Reshaping a minibinder against the UPF0237 protein HF992_06825

The starting design was a helical minibinder of 90 residues that lay across the strands of its target, the UPF0237 protein HF992_06825, and against a helical stretch near the end of the target chain. All structures and outcomes here are computational predictions, untested by experiment.

The target, possibly a single domain of the full protein: MKAIVTVVGKDNTGIVAGVAAKLAGLGFNIDDISQTVLDGYFTMMAVVSGDETVDFTKIRQDLETFGQELNVKINIQSAAIFDAMHNV

The starting binder: SNISKKTLQKYVDRLFSIIEKVLSGELSFEALEEFMQEILANGMTMDDFKVFEDLVKERLKKNPGYSKEFIIILSKFVVALEMSVKLAEQ

Predicted structure:
């Protein structure tokens, strides 16, 4: 199965590394990543793949809580890239 | 490169205008999706995207003071466009 992970927040050291390690720990492979920093704000979208039995409700909550530790908002969706623009 | 720099500058101008209208409530977020589909239909390459992103950054440098909400919407559009261009080149 594939999903889009979106990360948004003030740019700070270690966001990409922290999110990547968390996703790997949840059993996801990062298939592609795009990111930018504009005017001090960091945005990242990642295409991830994993086991089709994942519980998105539990994983979404886990990522949201983890994002608070990094001072970013993290969301995961099993949806098209355009829908991800709406939801973080 | 498939798209002229002049056309890419017009895309940047339209993007900034659409975001302003979304924030004011004049347009919905669907307008951003429709605009991205228009750009992709015109055949943007990764080289075109790099010029587009440079023009976005240049505009922000010369025009400070956009709101946090504006910058976040802009950033999401830029990242989503890059990812979509990459997928189209596969």
């Amino acid at each position: 199965m594939k999903a889009i992970v979106t990360v948004v927040g003030k740019d700070n050291t270690g966001i990409v590394a922290g999110v990547a390690a968390k996703l790997a720990g949840l059993g996801f492979n990062i298939d592609d990543i795009s990111q930018t920093v504009l005017d001090g704000y960091f945005t990242m979208m990642a295409v991830v793949s994993g086991d089709e039995t994942v519980d998105f409700t539990k994983i979404r909550q886990d990522l949201e809580t983890f994002g608070q530790e990094l001072n970013v908002k993290i969301n995961i969706q099993s949806a098209a890239i355009f829908d991800a623009m709406h939801n973080v | 490169s498939n798209i002229s720099k002049k056309t890419l500058q017009k895309y940047v101008d339209r993007l900034f205008s659409i975001i302003e209208k979304v924030l004011s409530g004049e347009l919905s977020f669907e307008a951003l999706e429709e605009f991205m589909q228009e750009i992709l239909a015109n055949g943007m390459t990764m080289d075109d995207f790099k010029v587009f992103e440079d023009l976005v950054k240049e505009r922000l440098k010369k025009n400070p003071g956009y709101s946090k909400e504006f910058i976040i919407i802009l950033s999401k559009f830029v990242v989503a466009l890059e990812m979509s261009v990459k997928l189209a080149e596969q």

The binder's fourth helix supplied most of the interface. Its Ile71, Val79 and Met83 rested on the target's strand surface, and its Lys86 formed a salt bridge with target Asp32. From the third helix, Glu53 hydrogen bonded to target Thr36, while Lys57 and Leu60 leaned on target Leu38. The second helix covered target Phe82, Met85 and His86. Each step made one replacement in the current lead, the best binder up to that point.

The first step was Ile71Val, and with it binding was presumably reduced. In the binder's fourth helix, isoleucine had nestled against target Leu38, Asp39 and Tyr41. Valine reached the same residues with one carbon fewer, so it may have filled the space less well. Binder Lys76 also lost its hydrogen bond to the backbone of target Val88. The starting design stayed in place.

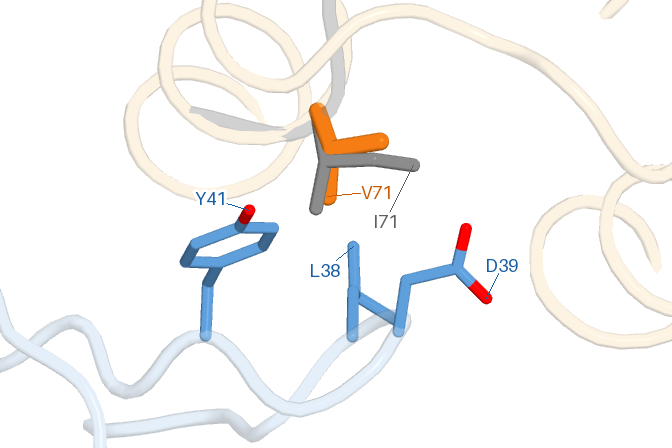
Ile71Val, with the old side chain in gray, the new one in orange, and target Leu38, Asp39 and Tyr41 in blue. Dashes in these pictures mark polar contacts in a single prediction; the text counts only contacts that most of the models share.

Next came Ser75Asn, whose predicted effect was to weaken binding. One turn along the same helix, serine had only grazed the target. Asparagine pressed against target Leu38 and Thr43 and hydrogen bonded to the backbone of Tyr41, but binder Lys76 lost its hold on target Val88. The larger side chain may have propped the helix away from its preferred seat, and it was not kept.

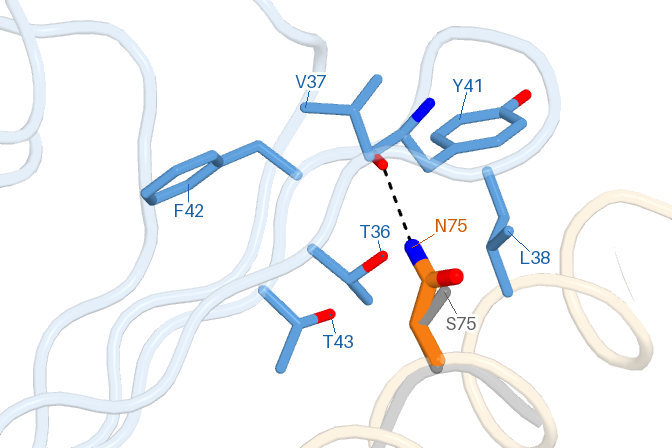
Ser75Asn among target Thr36, Leu38, Tyr41 and Thr43.

For Ile71Tyr, binding was expected to be weaker than the current lead's. The ring met target Leu38, Asp39 and Tyr41, just as isoleucine had, and binder Ile72 and Ser75 even gained contacts, so the contacts alone did not explain the loss. With both a smaller and a larger residue faring worse, isoleucine seemed a good match for the site, and it stayed.

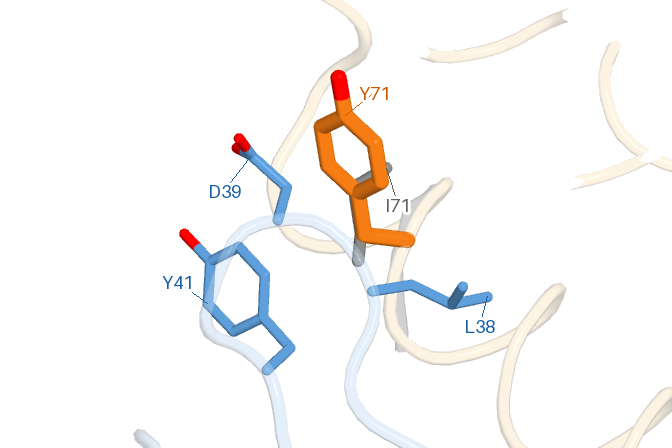
Ile71Tyr beside target Leu38, Asp39 and Tyr41.

Against the current lead, Met36Ile likely lost on binding. Methionine had stretched from the binder's second helix to target Phe82 and Met85, whereas isoleucine only brushed Met85. The bond from binder Lys76 to target Val88 disappeared too. Both side chains are hydrophobic, so the difference probably lay in the reach of the flexible, unbranched methionine, which was retained.

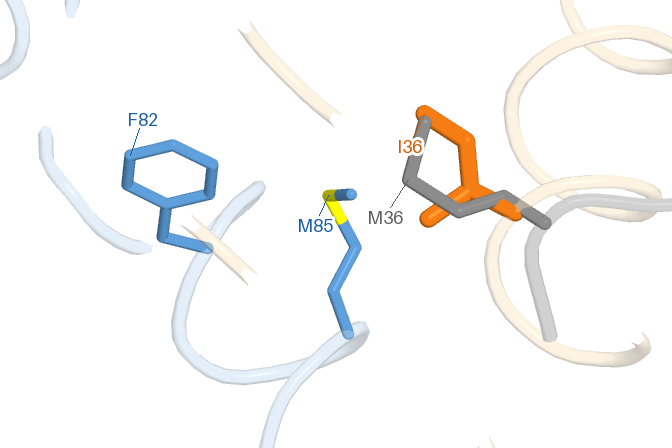
Met36Ile with target Phe82 and Met85.

With Glu82Ser applied, binding was presumably enhanced. On the binder's fourth helix, glutamate had merely rested against target Ser34, while serine hydrogen bonded to it. Binder Val56, Val78 and Val79 picked up contacts with target Leu38, Thr36 and Met44, respectively, although binder Lys76 let go of target Val88. A short polar side chain may have allowed the helices to settle closer to the strands. This variant became the current lead.

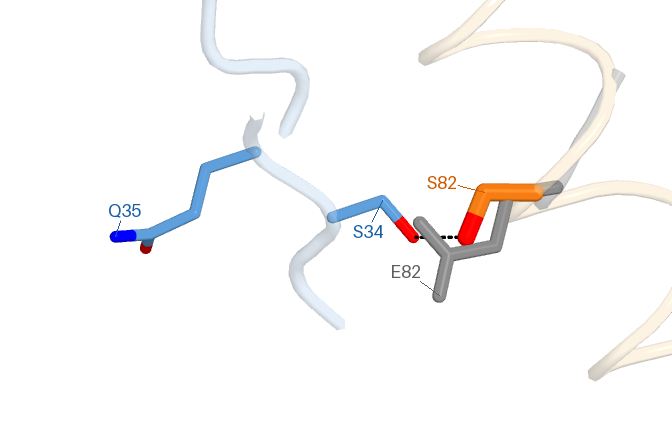
Glu82Ser next to target Ser34 and Gln35.

What Leu60Phe did to predicted binding was weaken it. Leucine, in the binder's third helix, had touched target Leu38, and phenylalanine extended that contact to Asp39. However, a backbone hydrogen bond from binder Met83 to target Ser34 was lost. The ring was perhaps too bulky for the cluster around target Leu38, and leucine stayed.

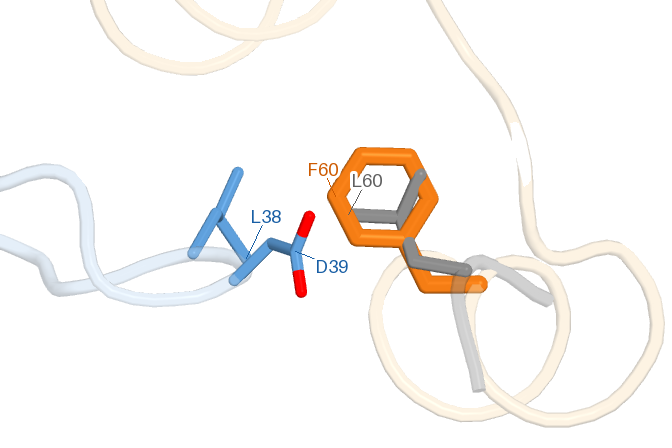
Leu60Phe alongside target Leu38 and Asp39.

The Thr7Glu variant was expected to bind on par with the current lead. This position in the binder's first helix had no lasting contact with the target as either residue, which probably explained why the added charge mattered so little. The replacement was not carried forward.

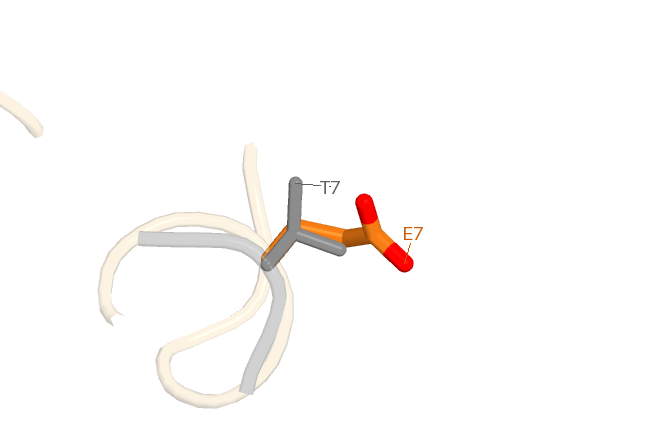
Thr7Glu, with no target residue near enough to be drawn.

Glu33Lys likely tied with the current lead on binding. Both side chains lay against target Phe82 from the binder's second helix, and lysine added a salt bridge to target Asp83. Elsewhere, binder Lys76 exchanged partners, while binder Gln37 and Val56 lost touch with target Phe82 and Leu38. Gains and losses may have cancelled, and glutamate remained.

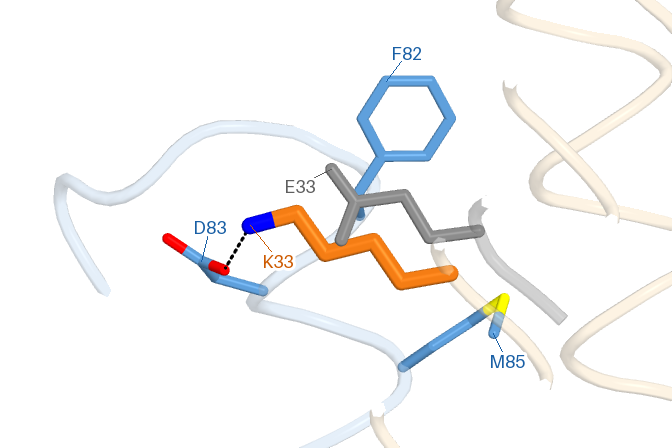
Glu33Lys near target Phe82, Asp83 and Met85.

With Glu53Leu in place, predicted binding was sharply reduced. Glutamate in the binder's third helix had hydrogen bonded to target Thr36, which a leucine side chain cannot do, and the new residue only skimmed Thr36 and Leu38. Binder Val56, Val78 and Met83 lost contacts as well. This suggested that the polar link helped seat a wider part of the interface. The replacement was dropped.

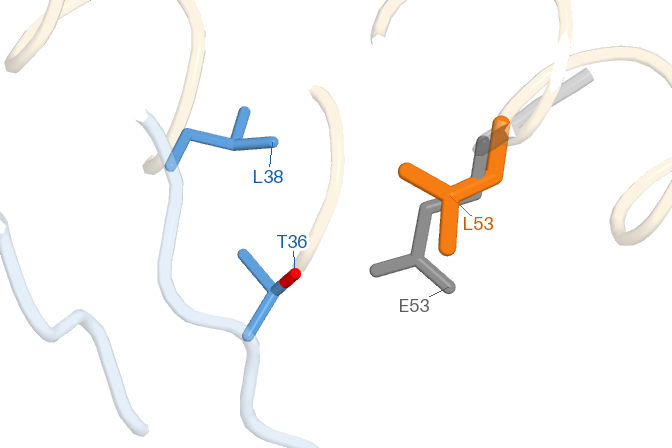
Glu53Leu with target Thr36 and Leu38.

The following step, Glu30Gln, left modelled binding about as it was. Neither residue at this position in the binder's second helix engaged the target consistently, so removing the charge apparently had little to act on. The current lead was unchanged.

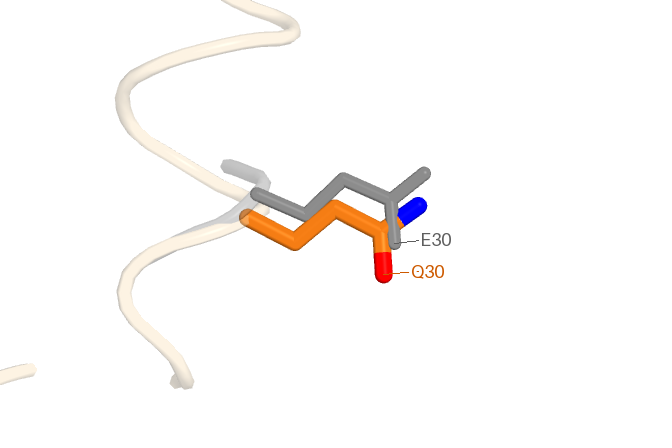
Glu30Gln, with no target residue within drawing distance.

For Ser75Gly, binding was expected to be stronger than the current lead's. By now, binder Ser75 was touching target Thr43 and hydrogen bonding to it. Glycine gave up that bond and made only glancing contact with target Thr36, Leu38 and Thr43, and binder Val79 lost target Met44. No new contact explained the gain, but together with the poorer asparagine it suggested that the fourth helix had very little room here. The design carrying Gly75 and Ser82 became the current lead.

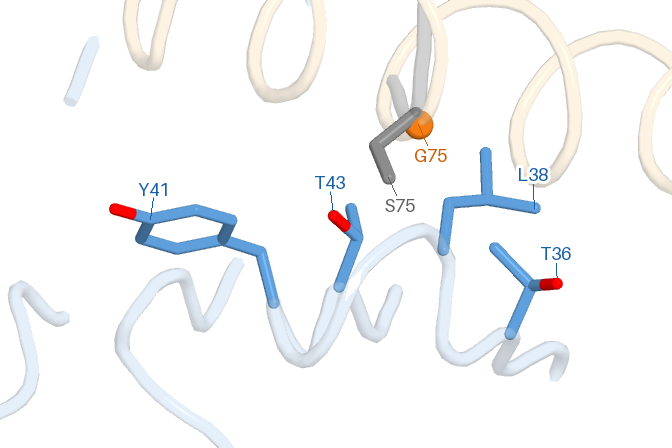
Ser75Gly facing target Thr36, Leu38, Tyr41 and Thr43.

Against that design, Val79Tyr likely lost on binding, and by a wide margin. Valine had sat at the heart of the interface, joining the binder's fourth helix to target Ser34, Gln35, Thr36, Thr43 and Met45. The tyrosine variant could not be placed reliably, so its contacts were unknown. A large ring plausibly could not fit where the compact valine had, and it was discarded.

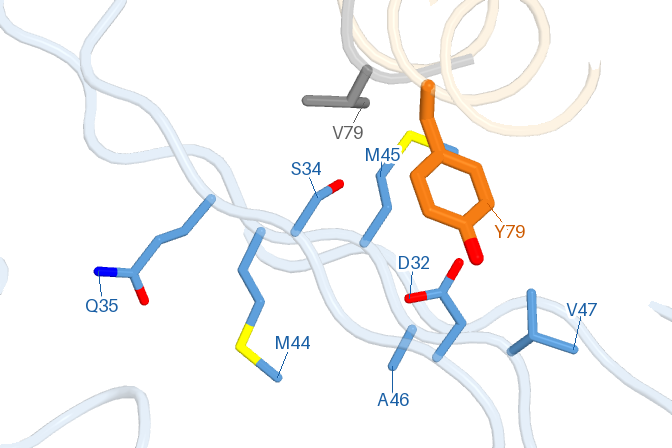
Val79Tyr with target residues including Ser34, Gln35, Met44 and Met45.

Glu33Lys was then applied to the lead containing Gly75, and binding was presumably maintained. Binder Glu33 now lay close to the similarly charged target Asp83. Lysine turned that pairing into a salt bridge while staying against target Phe82, which binder Leu40 also reached, though binder Lys76 lost its bond to the backbone of target Asn87. Surrounding water often blunts the value of a salt bridge, and may have here. Lysine was again left out.

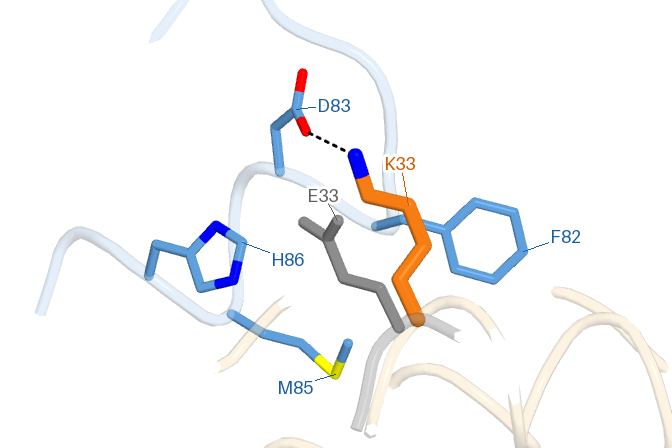
Glu33Lys beside target Phe82, Asp83, Met85 and His86.

The computed effect of Ser82Glu, which restored the binder's original residue, was to weaken binding. The hydrogen bond to target Ser34 gave way to simple contact, binder Phe29 came off target His86, and binder Lys76 lost target Met85 and Asn87. Serine was thus favored over glutamate both with and without Gly75, and it stayed.

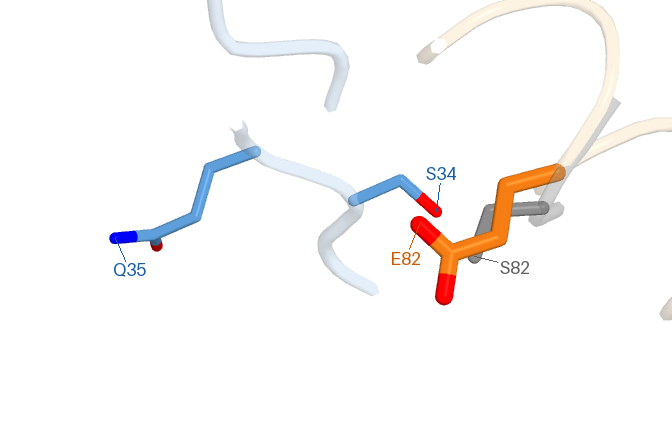
Ser82Glu next to target Ser34 and Gln35.

The Lys57Leu variant was expected to bind more weakly than the current lead. From the binder's third helix, both residues leaned on target Leu38, but after the replacement binder Val56 no longer did, and binder Lys76 lost its bond to target Asn87. The branched leucine may have disturbed neighbors that the slender lysine chain accommodated. Lysine was kept.

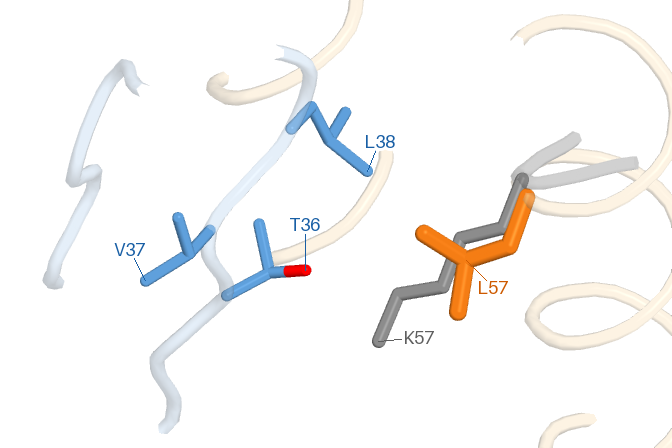
Lys57Leu along target Thr36, Val37 and Leu38.

Set against the current lead, Lys68Glu likely came out even on binding. Lysine, early in the binder's fourth helix, had rested on target Tyr41, and glutamate did so too while adding a hydrogen bond. Binder Phe29, Glu33 and Met36 meanwhile shed contacts with the target's helical stretch, possibly offsetting that bond. The replacement was not adopted.

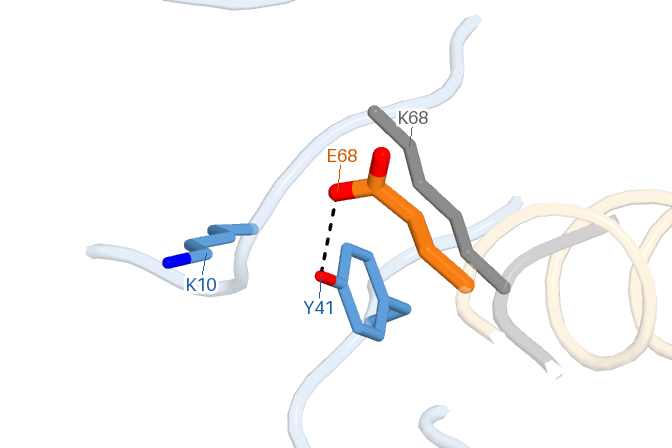
Lys68Glu near target Lys10 and Tyr41.

With Glu30Val applied, binding presumably held steady. Glutamate had only a faint contact with target His86, and valine had no stable partner. Binder Met36 and Lys76 lost links to target Met85 and Asn87 without evident cost. Like glutamine before it, valine pointed to a tolerant position on the second helix, and the lead stood.

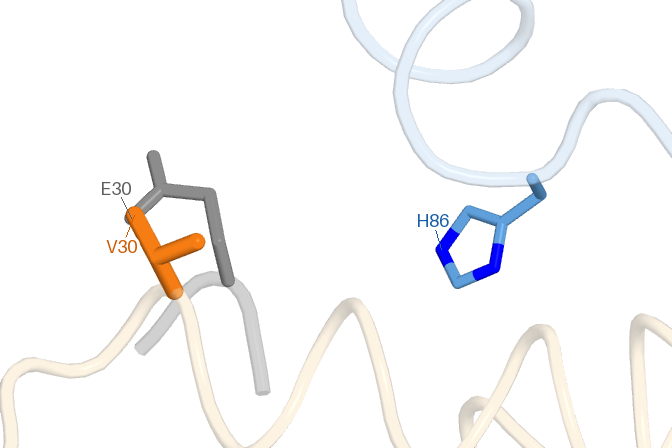
Glu30Val with target His86.

What Lys86Arg did to predicted binding was leave it essentially unchanged. Near the end of the binder's fourth helix, arginine reproduced lysine's salt bridge to target Asp32 and its hydrogen bonds to Ser34 and the backbone of Ile33. Binder Lys76 gained target Met45, while binder Met83 lost target Ile33. Either long, positive side chain seemed to serve, and lysine remained.

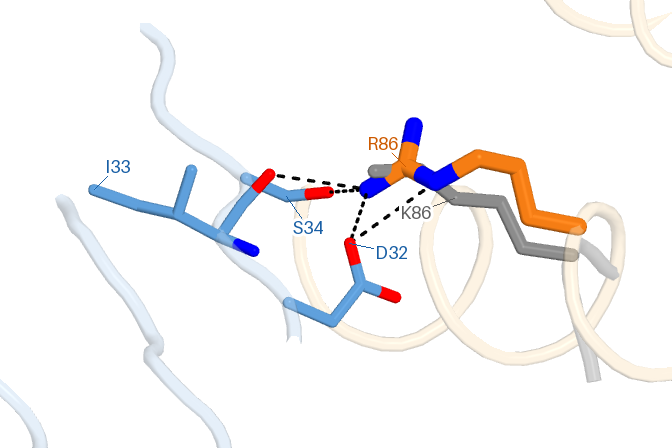
Lys86Arg beside target Asp32, Ile33 and Ser34.

For Lys76Arg, expected binding was on par with the current lead's. Lysine, midway along the binder's fourth helix, had touched target Met85 and bonded to the backbone of Asn87. Arginine spread over target Val8, Met85 and Val88 and bonded to the backbone of Ala84 instead, while binder Phe29 lost target His86. The target's tail appeared to accept either arrangement, and arginine was not taken up.

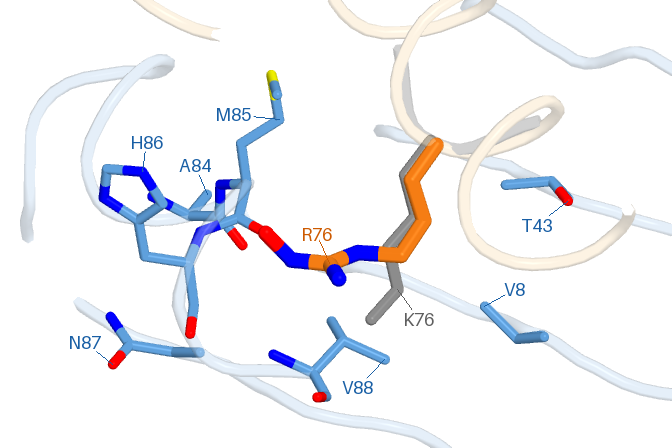
Lys76Arg among target Val8, Ala84, Met85, Asn87 and Val88.

The best design overall carried Ser75Gly and Glu82Ser. It was predicted to bind far better than the starting design, and its interface was modelled with confidence.

Its sequence: SNISKKTLQKYVDRLFSIIEKVLSGELSFEALEEFMQEILANGMTMDDFKVFEDLVKERLKKNPGYSKEFIIILGKFVVALSMSVKLAEQ

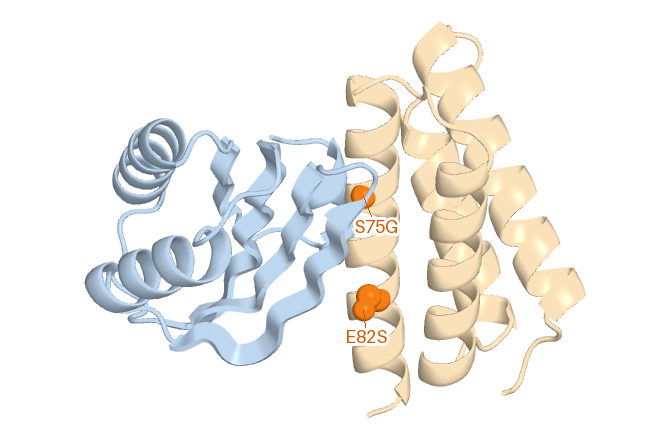
The final complex, with the target in pale blue, the binder in pale orange, and the replacements Ser75Gly and Glu82Ser as orange spheres.

For this target, the predictions favored a binder whose fourth helix could lie close along the strands: glycine at position 75, a compact valine at 79, and serine at 82 to hydrogen bond with target Ser34. They also favored binder Glu53 as a polar partner for target Thr36, binder Lys57, Leu60 and Ile71 around target Leu38, and the long binder Met36 reaching target Phe82 and Met85. Lysine or arginine at binder position 86 paired equally well with target Asp32. Binder Met83 made broad hydrophobic contact, though it was never varied.

The changes the predictions most disfavored were a bulky ring at binder position 79 and a nonpolar leucine at 53. They also argued against larger residues at 60, 75 and 82, branched substitutes at 36 and 57, and either shrinking or enlarging Ile71. The replacements tried at binder positions 7, 30, 33, 68 and 76 made little predicted difference, even when they added a salt bridge or hydrogen bond. A close fit over the target's strands appeared to matter more than extra contacts around the edge.